# Antibody variants against Gemmatimonas CheW

Target, chemotaxis protein CheW from Gemmatimonas: MSTFKSTALFAVRRRAVSTVERATFVCFSIGAHRLAGPVELIDRVLRPSTDTPGVSFEGRELPYADLASPLGLALGGGAVGLRRVLVAHVNDTWWALPVDAVHDVVSVDASEVLPLPAGHPDAHRVGAIATFTRGGSTVLVLDLVRLLR

Starting antibody Fv, numbered sequentially along each chain: VH: DVQLQESGPSLVKPSQTLSLTCSVTGDPDDIFLLSWIRKFPGNRLEYMGFVSEVGGTDYNPSLKSRISITRDTSKNQYYLDLNSVTTEDTATYYCANQSFDYWGQGTLVTVSA VL: DIVLTQSPATLSVTPGNSVSLSCRASQSVGRKLHWYQQKSHESPRLLIKYGKELASGIPSRFSGSGSGTDFTLSINSVETEDFGMYFCQQSYSHPLTFGGGTKLEIK

Predicted complex (target, then binder):
């Protein structure tokens, strides 16, 4: 299984490189956490299907994959009408990822996407690799490639 | 399924603002990002940018000072404004969804005095 | 910006024969490369996602391969409706970029 890194993840790990690049993220929530994933990994954002354990996408039946429980998080922190499903293509596999809401899609300078400090307990628990600030809130960038293997 | 249709003027004078509309029909709730792409004479394609369902935008840096992409949620319409056009902006303009699997039919805009 | 170089610029083929079209990226894009067909006076049509995954409704005579910097679109037994322009596009890094295209024409 090959590990691909998005431009945002590449920019975070290559922050000292002389070329500044932009990174674009889909920002979503699970419970009280503001999270982000690279827009390049997310093909569609759908409304969840009622009464089924997944979504139909391009002739595929994709069961919901539980991103929240392995990270120690719980879905259900918001209004039901705000819930969305992220459809992602990661590690040559299609994933349907329920989230509590999608709040934003932002383009930020790579210099504003900061690696997490060593030993940050909430970042390690939720599998985050970087942060940035949006609207006064900290957004945690998840390593979706590692988390969805 | 969703259908996309571009509309707007076919002729714009240099220094003016090019303004286009993308109308979405079918199942408009399937549009999370609405993107604009243009094709120049000579078949060169350029990604211009998008606006999201929640209002956030991303613009190609080559256009950032001149481009605005907006949305009217009540009309299922999306708008492209490109300021201060020159003849170099002559192109066919397309709207498309996030993964570029739905495209409008395109509209040719000529920038000429 | 990631530059995508397509070759050849023009490819002449007799219907029934098979062809391969090349796309080379200026840096690795992993598998985040996609292929489109555009016929005269039509919009682009997605053929292949992520290097190898056939888009919905696309005939199985189309296939894609490659990763990193070198990608190939193959058409087995070209049909008359296949003539037109073919473009590659990368989604690894913003801004998203397209190749210069390959024109597939009847020999």
């Amino acid at each position: 299984m090959s590990t691909f890194k998005s431009t945002a993840l590449f920019a975070v790990r290559r922050r000292a490189v002389s070329t500044v690049e932009r990174a674009t993220f889909v920002c979503f929530s699970i419970g009280a956490h503001r999270l982000a994933g690279p827009v390049e990994l997310i093909d569609r954002v759908l409304r969840p299907s009622t009464d089924t354990p997944g979504v139909s996408f391009e002739g595929r039946e994709l069961p919901y994959a539980d991103l929240a429980s392995p990270l120690g998080l719980a879905l259900g922190g918001g209004a039901v009408g705000l819930r969305r499903v992220l459809v992602a293509h990661v590690n040559d596999t299609w994933w349907a990822l329920p989230v509590d809401a999608v709040h934003d899609v932002v383009s930020v300078d790579a210099s504003e996407v900061l690696p997490l400090p060593a030993g940050h307990p909430d970042a390690h628990r939720v599998g985050a690799i970087a942060t940035f600030t949006r609207g006064g809130s900290t957004v945690l960038v998840l390593d979706l490639v590692r988390l969805l293997r | 399924d969703v259908q996309l249709q571009e509309s707007g003027p076919s002729l714009v004078k240099p220094s003016q603002t090019l303004s286009l509309t993308c109308s979405v029909t079918g199942d408009p709730d399937d549009i999370f990002l609405l993107s604009w792409i243009r094709k120049f004479p000579g078949n060169r394609l350029e990604y211009m940018g998008f606006v999201s369902e929640v209002g956030g935008t991303d613009y190609n840096p080559s256009l950032k000072s001149r481009i605005s992409i907006t949305r009217d949620t009540s009309k299922n319409q999306y708008y492209l404004d490109l300021n201060s056009v020159t003849t170099e902006d002559t192109a066919t303009y397309y709207c498309a969804n996030q993964s570029f699997d739905y495209w409008g039919q395109g509209t040719l805009v000529t920038v000429s005095a | 910006d990631i530059v995508l170089t397509q070759s050849p610029a023009t490819l002449s083929v007799t219907p029934g024969n098979s062809v391969s079209l090349s796309c080379r990226a200026s840096q690795s894009v992993g598998r985040k490369l996609h292929w489109y067909q555009q016929k005269s006076h039509e919009s682009p049509r997605l053929l292949i996602k992520y290097g190898k995954e056939l888009a919905s409704g696309i005939p199985s005579r189309f296939s894609g391969s490659g990763s990193g910097t070198d990608f190939t679109l193959s058409i087995n037994s070209v049909e008359t409706e296949d003539f037109g322009m073919y473009f590659c596009q990368q989604s690894y890094s913003h801004p998203l970029t397209f190749g210069g295209g390959t024109k597939l024409e009847i020999k």

All structures and binding effects described here were predicted by computer, not measured at the bench.

## Candidate 1

Swapping heavy-chain serine 99 to arginine made predicted binding far weaker. This CDR-H3 serine had only grazed target Asp43 and Arg44, and with arginine the complex could not be placed reliably. A long, positive side chain probably fitted badly beside target Arg44.

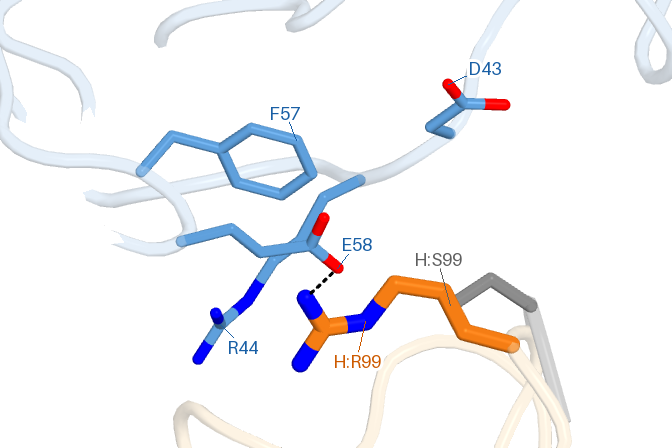
Heavy-chain serine 99 to arginine near target Asp43 and Arg44, with the old side chain gray, the new one orange and target residues blue. Here and below, any dashes link polar atoms that lie close in one sampled model; the text goes by what most predictions agree on, which may be fewer bonds.

## Candidate 2

Heavy-chain phenylalanine 50 to tyrosine, with heavy-chain glutamine 98 to methionine, gave a large predicted loss. Tyr50, in CDR-H2, gained a hydrogen bond to the target's Val105 backbone but left target Thr24. Met98, in CDR-H3, could not keep glutamine's hydrogen bond to the target's Ile42 backbone. The antibody shifted, and either swap could have been responsible.

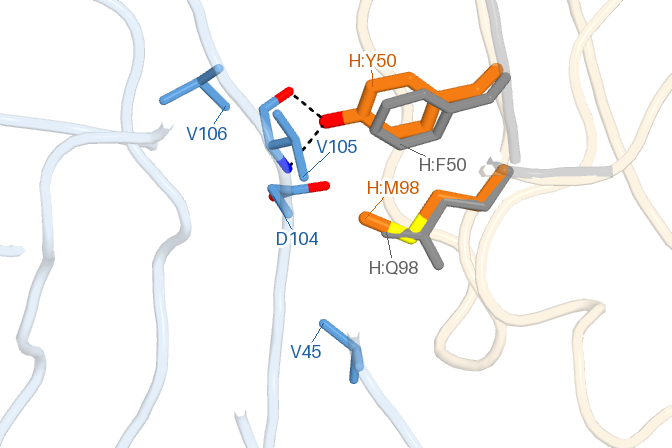
Heavy-chain phenylalanine 50 to tyrosine and glutamine 98 to methionine near target Val45 and Val105, with the old binder superimposed on the new pose.

## Candidate 3

Light-chain lysine 32 to tyrosine left predicted binding essentially unchanged. This CDR-L1 position traded a hydrogen bond to the target's Glu40 backbone for packing against target Leu41, while heavy-chain Gln98 lost its bond to target Ile42. The new packing may have offset the losses.

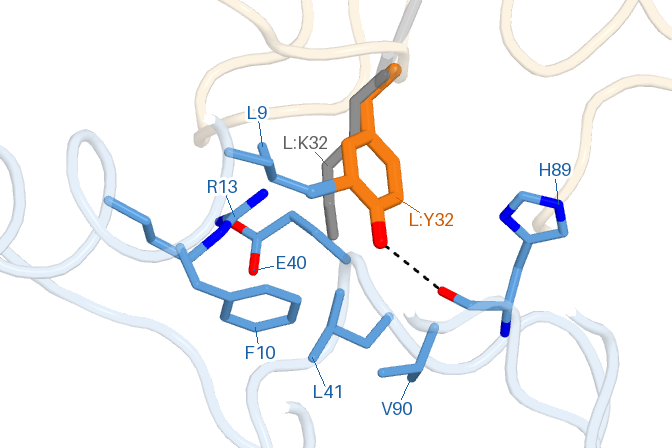
Light-chain lysine 32 to tyrosine near target Glu40 and Leu41.

## Candidate 4

With light-chain glycine 30 to proline, the predicted effect was neutral. Neither residue made lasting contact with the target, and CDR-L1 apparently tolerated the stiffer backbone.

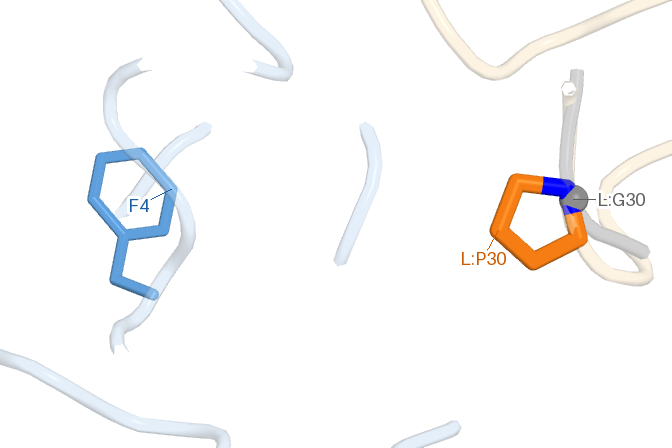
Light-chain glycine 30 to proline, shown with target Phe4.

## Candidate 5

Heavy-chain asparagine 97 to threonine and light-chain tyrosine 50 to serine together made a much poorer predicted binder. Asn97 had merely brushed target Arg44, and threonine lost touch. Tyr50, in CDR-L2, had hydrogen-bonded to target Asp43 and lain against target Asp43, His89 and Trp94, whereas serine scarcely reached His89. Light-chain Glu53 also lost its hydrogen bonds to target His89 and Trp94. Removing the ring was the likelier cause, though it was not tested alone here.

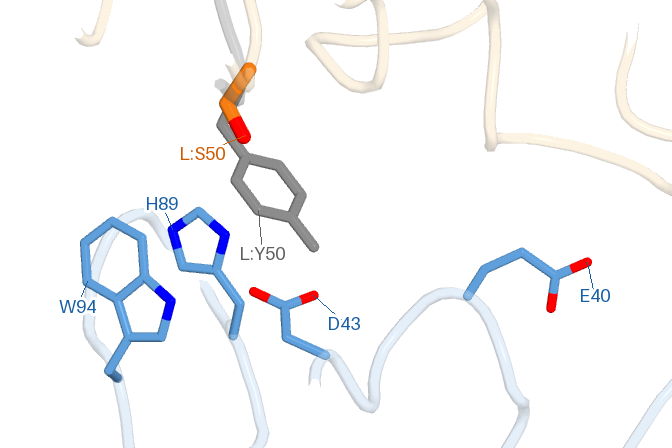
Light-chain tyrosine 50 to serine near target Asp43, His89 and Trp94.

## Candidate 6

For heavy-chain aspartate 101 to tyrosine, the predicted effect was strongly negative. The CDR-H3 aspartate had formed a salt bridge with target Arg44, despite the like charge of target Glu58 nearby. Tyrosine yielded no dependable pose, plausibly because it added bulk and removed that charge pairing.

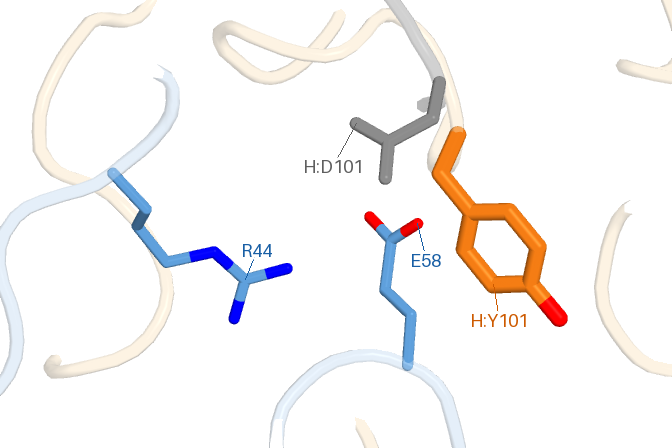
Heavy-chain aspartate 101 to tyrosine near target Arg44 and Glu58.

## Candidate 7

Light-chain tyrosine 92 to asparagine, with light-chain serine 93 to glutamine, gave a predicted gain, and this became the best design so far. Both CDR-L3 positions only skimmed target Glu40 before and after, with Asn92 also brushing target Ala8. Light-chain Lys32 lost its bond to the target's Glu40 backbone. The contacts did not explain the improvement.

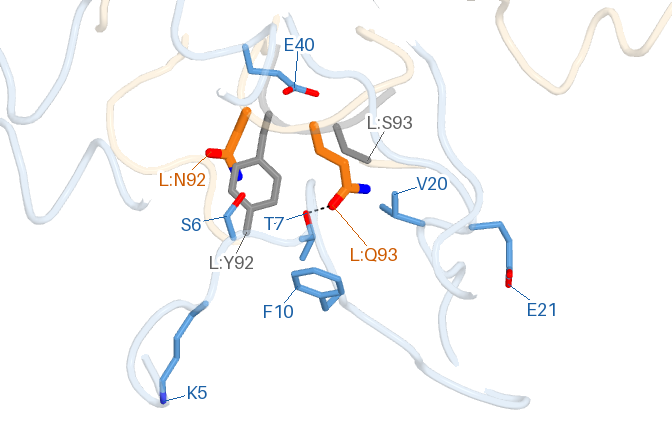
Light-chain tyrosine 92 to asparagine and serine 93 to glutamine near target Thr7 and Glu40.

## Candidate 8

Returning light-chain asparagine 92 to tyrosine made no appreciable difference to predicted binding, so Asn92 stayed. Tyrosine lightly touched target Thr7 and Glu40, and light-chain Lys32 recovered its hydrogen bond. Since light-chain Gln93 was now the only change from the start, it probably accounted for the preceding gain.

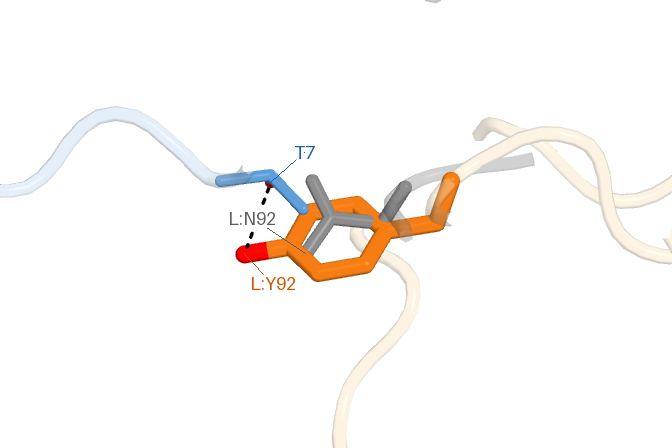
Light-chain asparagine 92 to tyrosine beside target Thr7.

## Candidate 9

Predicted binding was stronger with heavy-chain glutamine 98 to lysine, which was carried forward. Lysine kept the hydrogen bond to the target's Ile42 backbone and the packing against target Asp43, and also reached target Val39. Its long aliphatic stem and charged tip seemed well suited to a site offering both nonpolar surface and backbone carbonyls.

In CDR-H1, heavy-chain Asp29 gained contacts with target Leu46 and the Arg47 backbone, and heavy-chain Asp30 paired with target Arg44. Heavy-chain Phe32, however, left target Val102 and Val105.

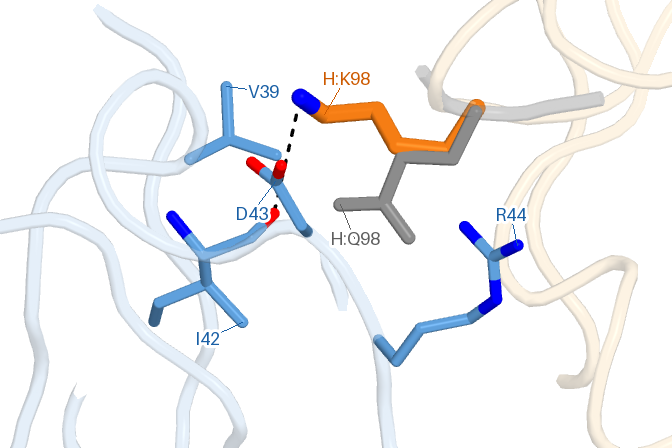
Heavy-chain glutamine 98 to lysine among target Val39, Ile42 and Asp43.

## Candidate 10

Light-chain tyrosine 50 to leucine produced a poorer predicted binder. Leucine still rested against target His89 but gave up target Trp94 and Asp43, and heavy-chain Ser99 lost its hydrogen bond to the Asp43 backbone. Hydrophobic bulk alone seemed insufficient without tyrosine's broad ring and hydroxyl.

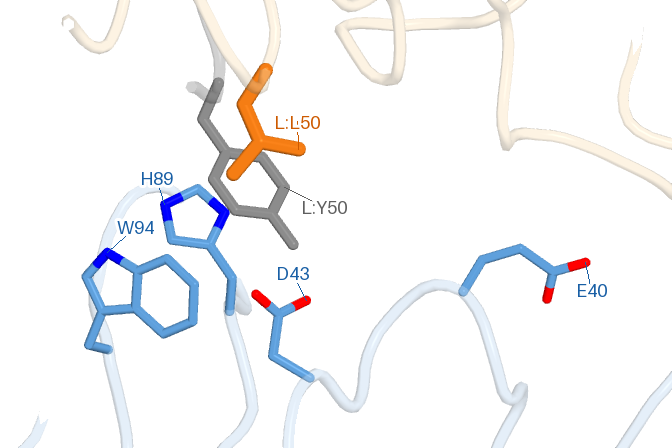
Light-chain tyrosine 50 to leucine near target Asp43, His89 and Trp94.

## Candidate 11

Combining heavy-chain aspartate 29 to tyrosine with light-chain lysine 32 to threonine weakened predicted binding. Asp29 had touched target Leu46 and held target Arg47 through a salt bridge and a backbone hydrogen bond, while tyrosine only leaned on Arg47. Thr32 lost lysine's faint contacts, and light-chain Tyr50 let go of target Asp43. The lost polar interactions probably mattered, but the swaps could not be separated.

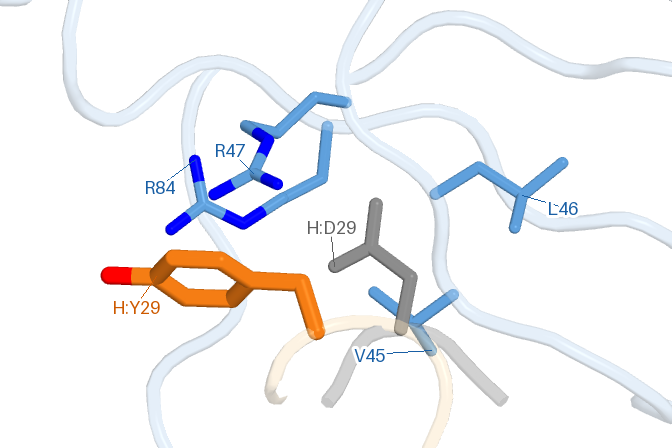
Heavy-chain aspartate 29 to tyrosine near target Leu46 and Arg47.

## Candidate 12

The predicted effect of heavy-chain valine 54 to glycine plus light-chain histidine 94 to leucine was positive, and both entered the best design so far. Gly54 gave up most of valine's contact with target Asp104, but its CDR-H2 neighbors Ser52 and Gly56 now hydrogen-bonded to that aspartate, perhaps because the loop had room to settle. Heavy-chain Phe50 moved from target Thr24 to Val39.

In CDR-L3, Leu94 packed against target Glu40 as histidine had, and added a hydrogen bond to it through its own backbone. Either swap could have supplied the gain.

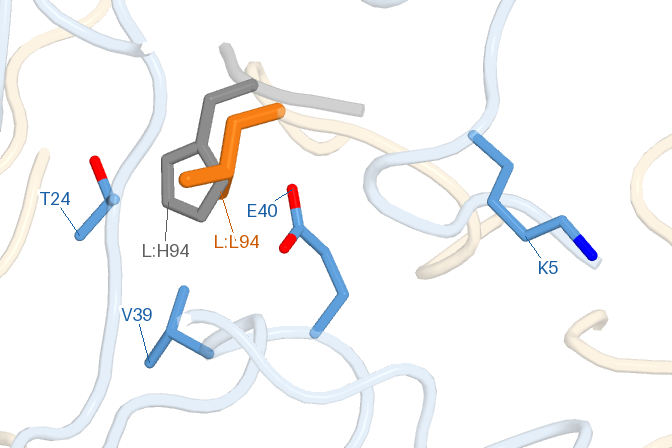
Light-chain histidine 94 to leucine near target Val39 and Glu40.

## Candidate 13

Heavy-chain glycine 54 to alanine, with light-chain asparagine 92 to tyrosine, left predicted binding about level and was not kept. Alanine restored packing against target Asp104, while Tyr92 only grazed target Lys5 and Glu40. Heavy-chain position 54 apparently had room for a methyl group, and light-chain position 92 again seemed permissive.

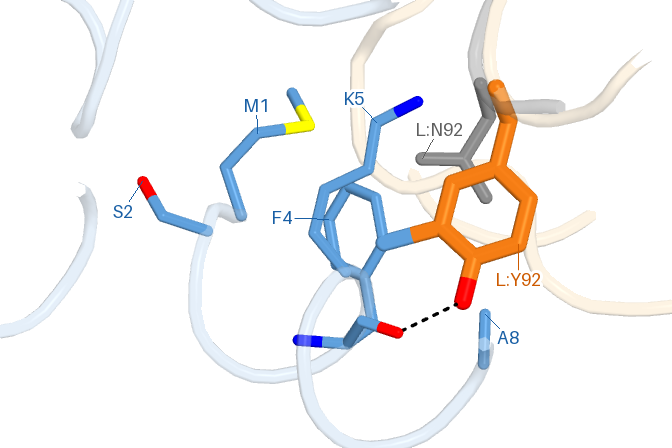
Light-chain asparagine 92 to tyrosine near target Lys5 and Ala8.

## Candidate 14

Heavy-chain glycine 56 to proline and heavy-chain aspartate 101 to glutamate brought a large predicted loss, leaving no trustworthy pose. Proline restricts the backbone and lacks an amide hydrogen, so it may have broken Gly56's bond to target Asp104. Glutamate kept the charge that had paired with target Arg44, but its extra length might have brought it nearer target Glu58. Either could have sufficed.

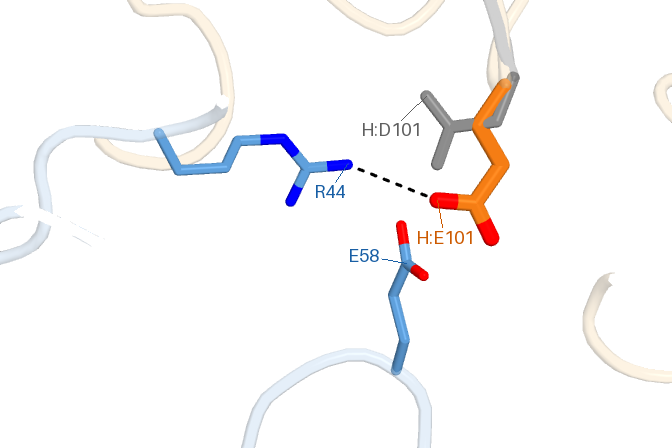
Heavy-chain aspartate 101 to glutamate near target Arg44 and Glu58.

## Candidate 15

Predicted binding was weaker after swapping heavy-chain lysine 98 to methionine. Lysine had been hydrogen-bonding to the target backbone at Val39 and Ile42, whereas methionine packed against target Val45. The antibody shifted, and heavy-chain Asp29 lost its contacts with target Leu46 and the Arg47 backbone. As with the earlier methionine here, the missing hydrogen-bond donor was a likely reason.

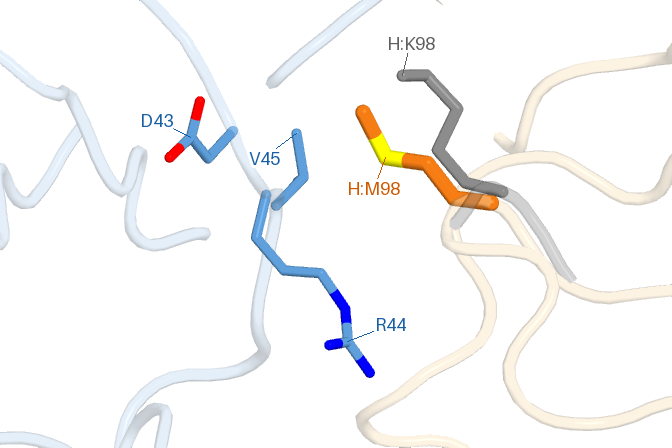
Heavy-chain lysine 98 to methionine near target Asp43, Arg44 and Val45, with the old binder superimposed on the new pose.

## Candidate 16

Heavy-chain aspartate 58 to glycine, with light-chain tyrosine 50 to threonine, had a negative predicted effect. Gly58 lost only a glancing contact with target Thr24. Thr50 stayed against target His89 but lost target Asp43 and Trp94, and a new salt bridge between heavy-chain Lys98 and target Asp43 did not compensate. The resemblance to the leucine variant pointed to the missing tyrosine, although the glycine may have contributed.

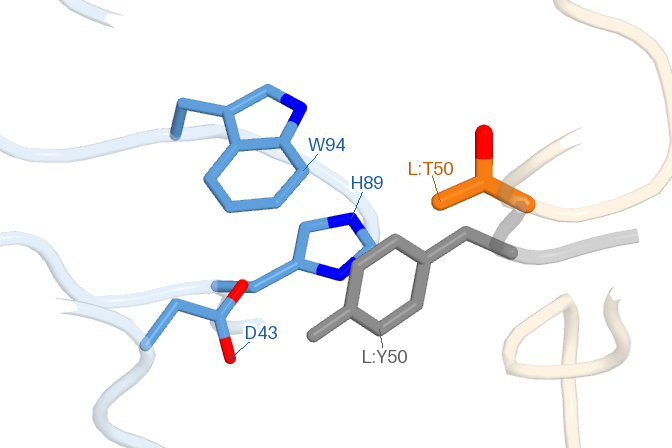
Light-chain tyrosine 50 to threonine near target Asp43, His89 and Trp94.

## What the predictions favor against CheW

Candidate 12 was the best overall and a far better predicted binder than the start. It carried heavy-chain Gly54 and Lys98 and light-chain Asn92, Gln93 and Leu94.

Final sequence: VH: DVQLQESGPSLVKPSQTLSLTCSVTGDPDDIFLLSWIRKFPGNRLEYMGFVSEGGGTDYNPSLKSRISITRDTSKNQYYLDLNSVTTEDTATYYCANKSFDYWGQGTLVTVSA VL: DIVLTQSPATLSVTPGNSVSLSCRASQSVGRKLHWYQQKSHESPRLLIKYGKELASGIPSRFSGSGSGTDFTLSINSVETEDFGMYFCQQSNQLPLTFGGGTKLEIK

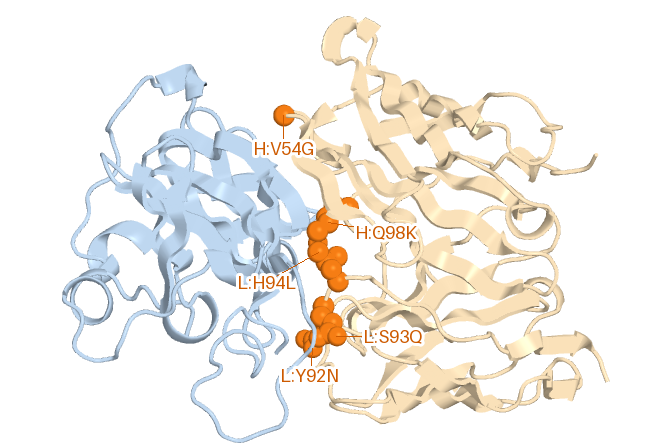
The final complex, with the target pale blue, the binder pale orange and side chains that differ from the start as orange spheres.

The predictions favored gripping the target from Val39 to Arg47, largely through its backbone. Heavy-chain position 98 did best with lysine, a long hydrogen-bond donor, alongside a small serine at 99 and an aspartate at 101 facing target Arg44. Heavy-chain Asp29 and light-chain Leu94 held the ends of this stretch, and heavy-chain Phe32 covered its middle.

On one side, light-chain position 50 favored tyrosine, spanning target Asp43, His89 and Trp94. Around it, light-chain Lys49 paired with target Glu58, light-chain Glu53 with target Arg60, and light-chain Arg31 and Lys52 with target Asp92, though these were never swapped. On the other side, heavy-chain Phe50 covered target Val39 and Val105, while heavy-chain Ser52 and Gly56 bonded to target Asp104, with glycine or alanine tolerated at 54.

Light-chain Gln93 appeared helpful for unclear reasons, and light-chain positions 30, 32 and 92 accepted some variation. The predictions argued against arginine at heavy-chain 99, methionine at heavy-chain 98, and replacing heavy-chain Asp101 or light-chain Tyr50.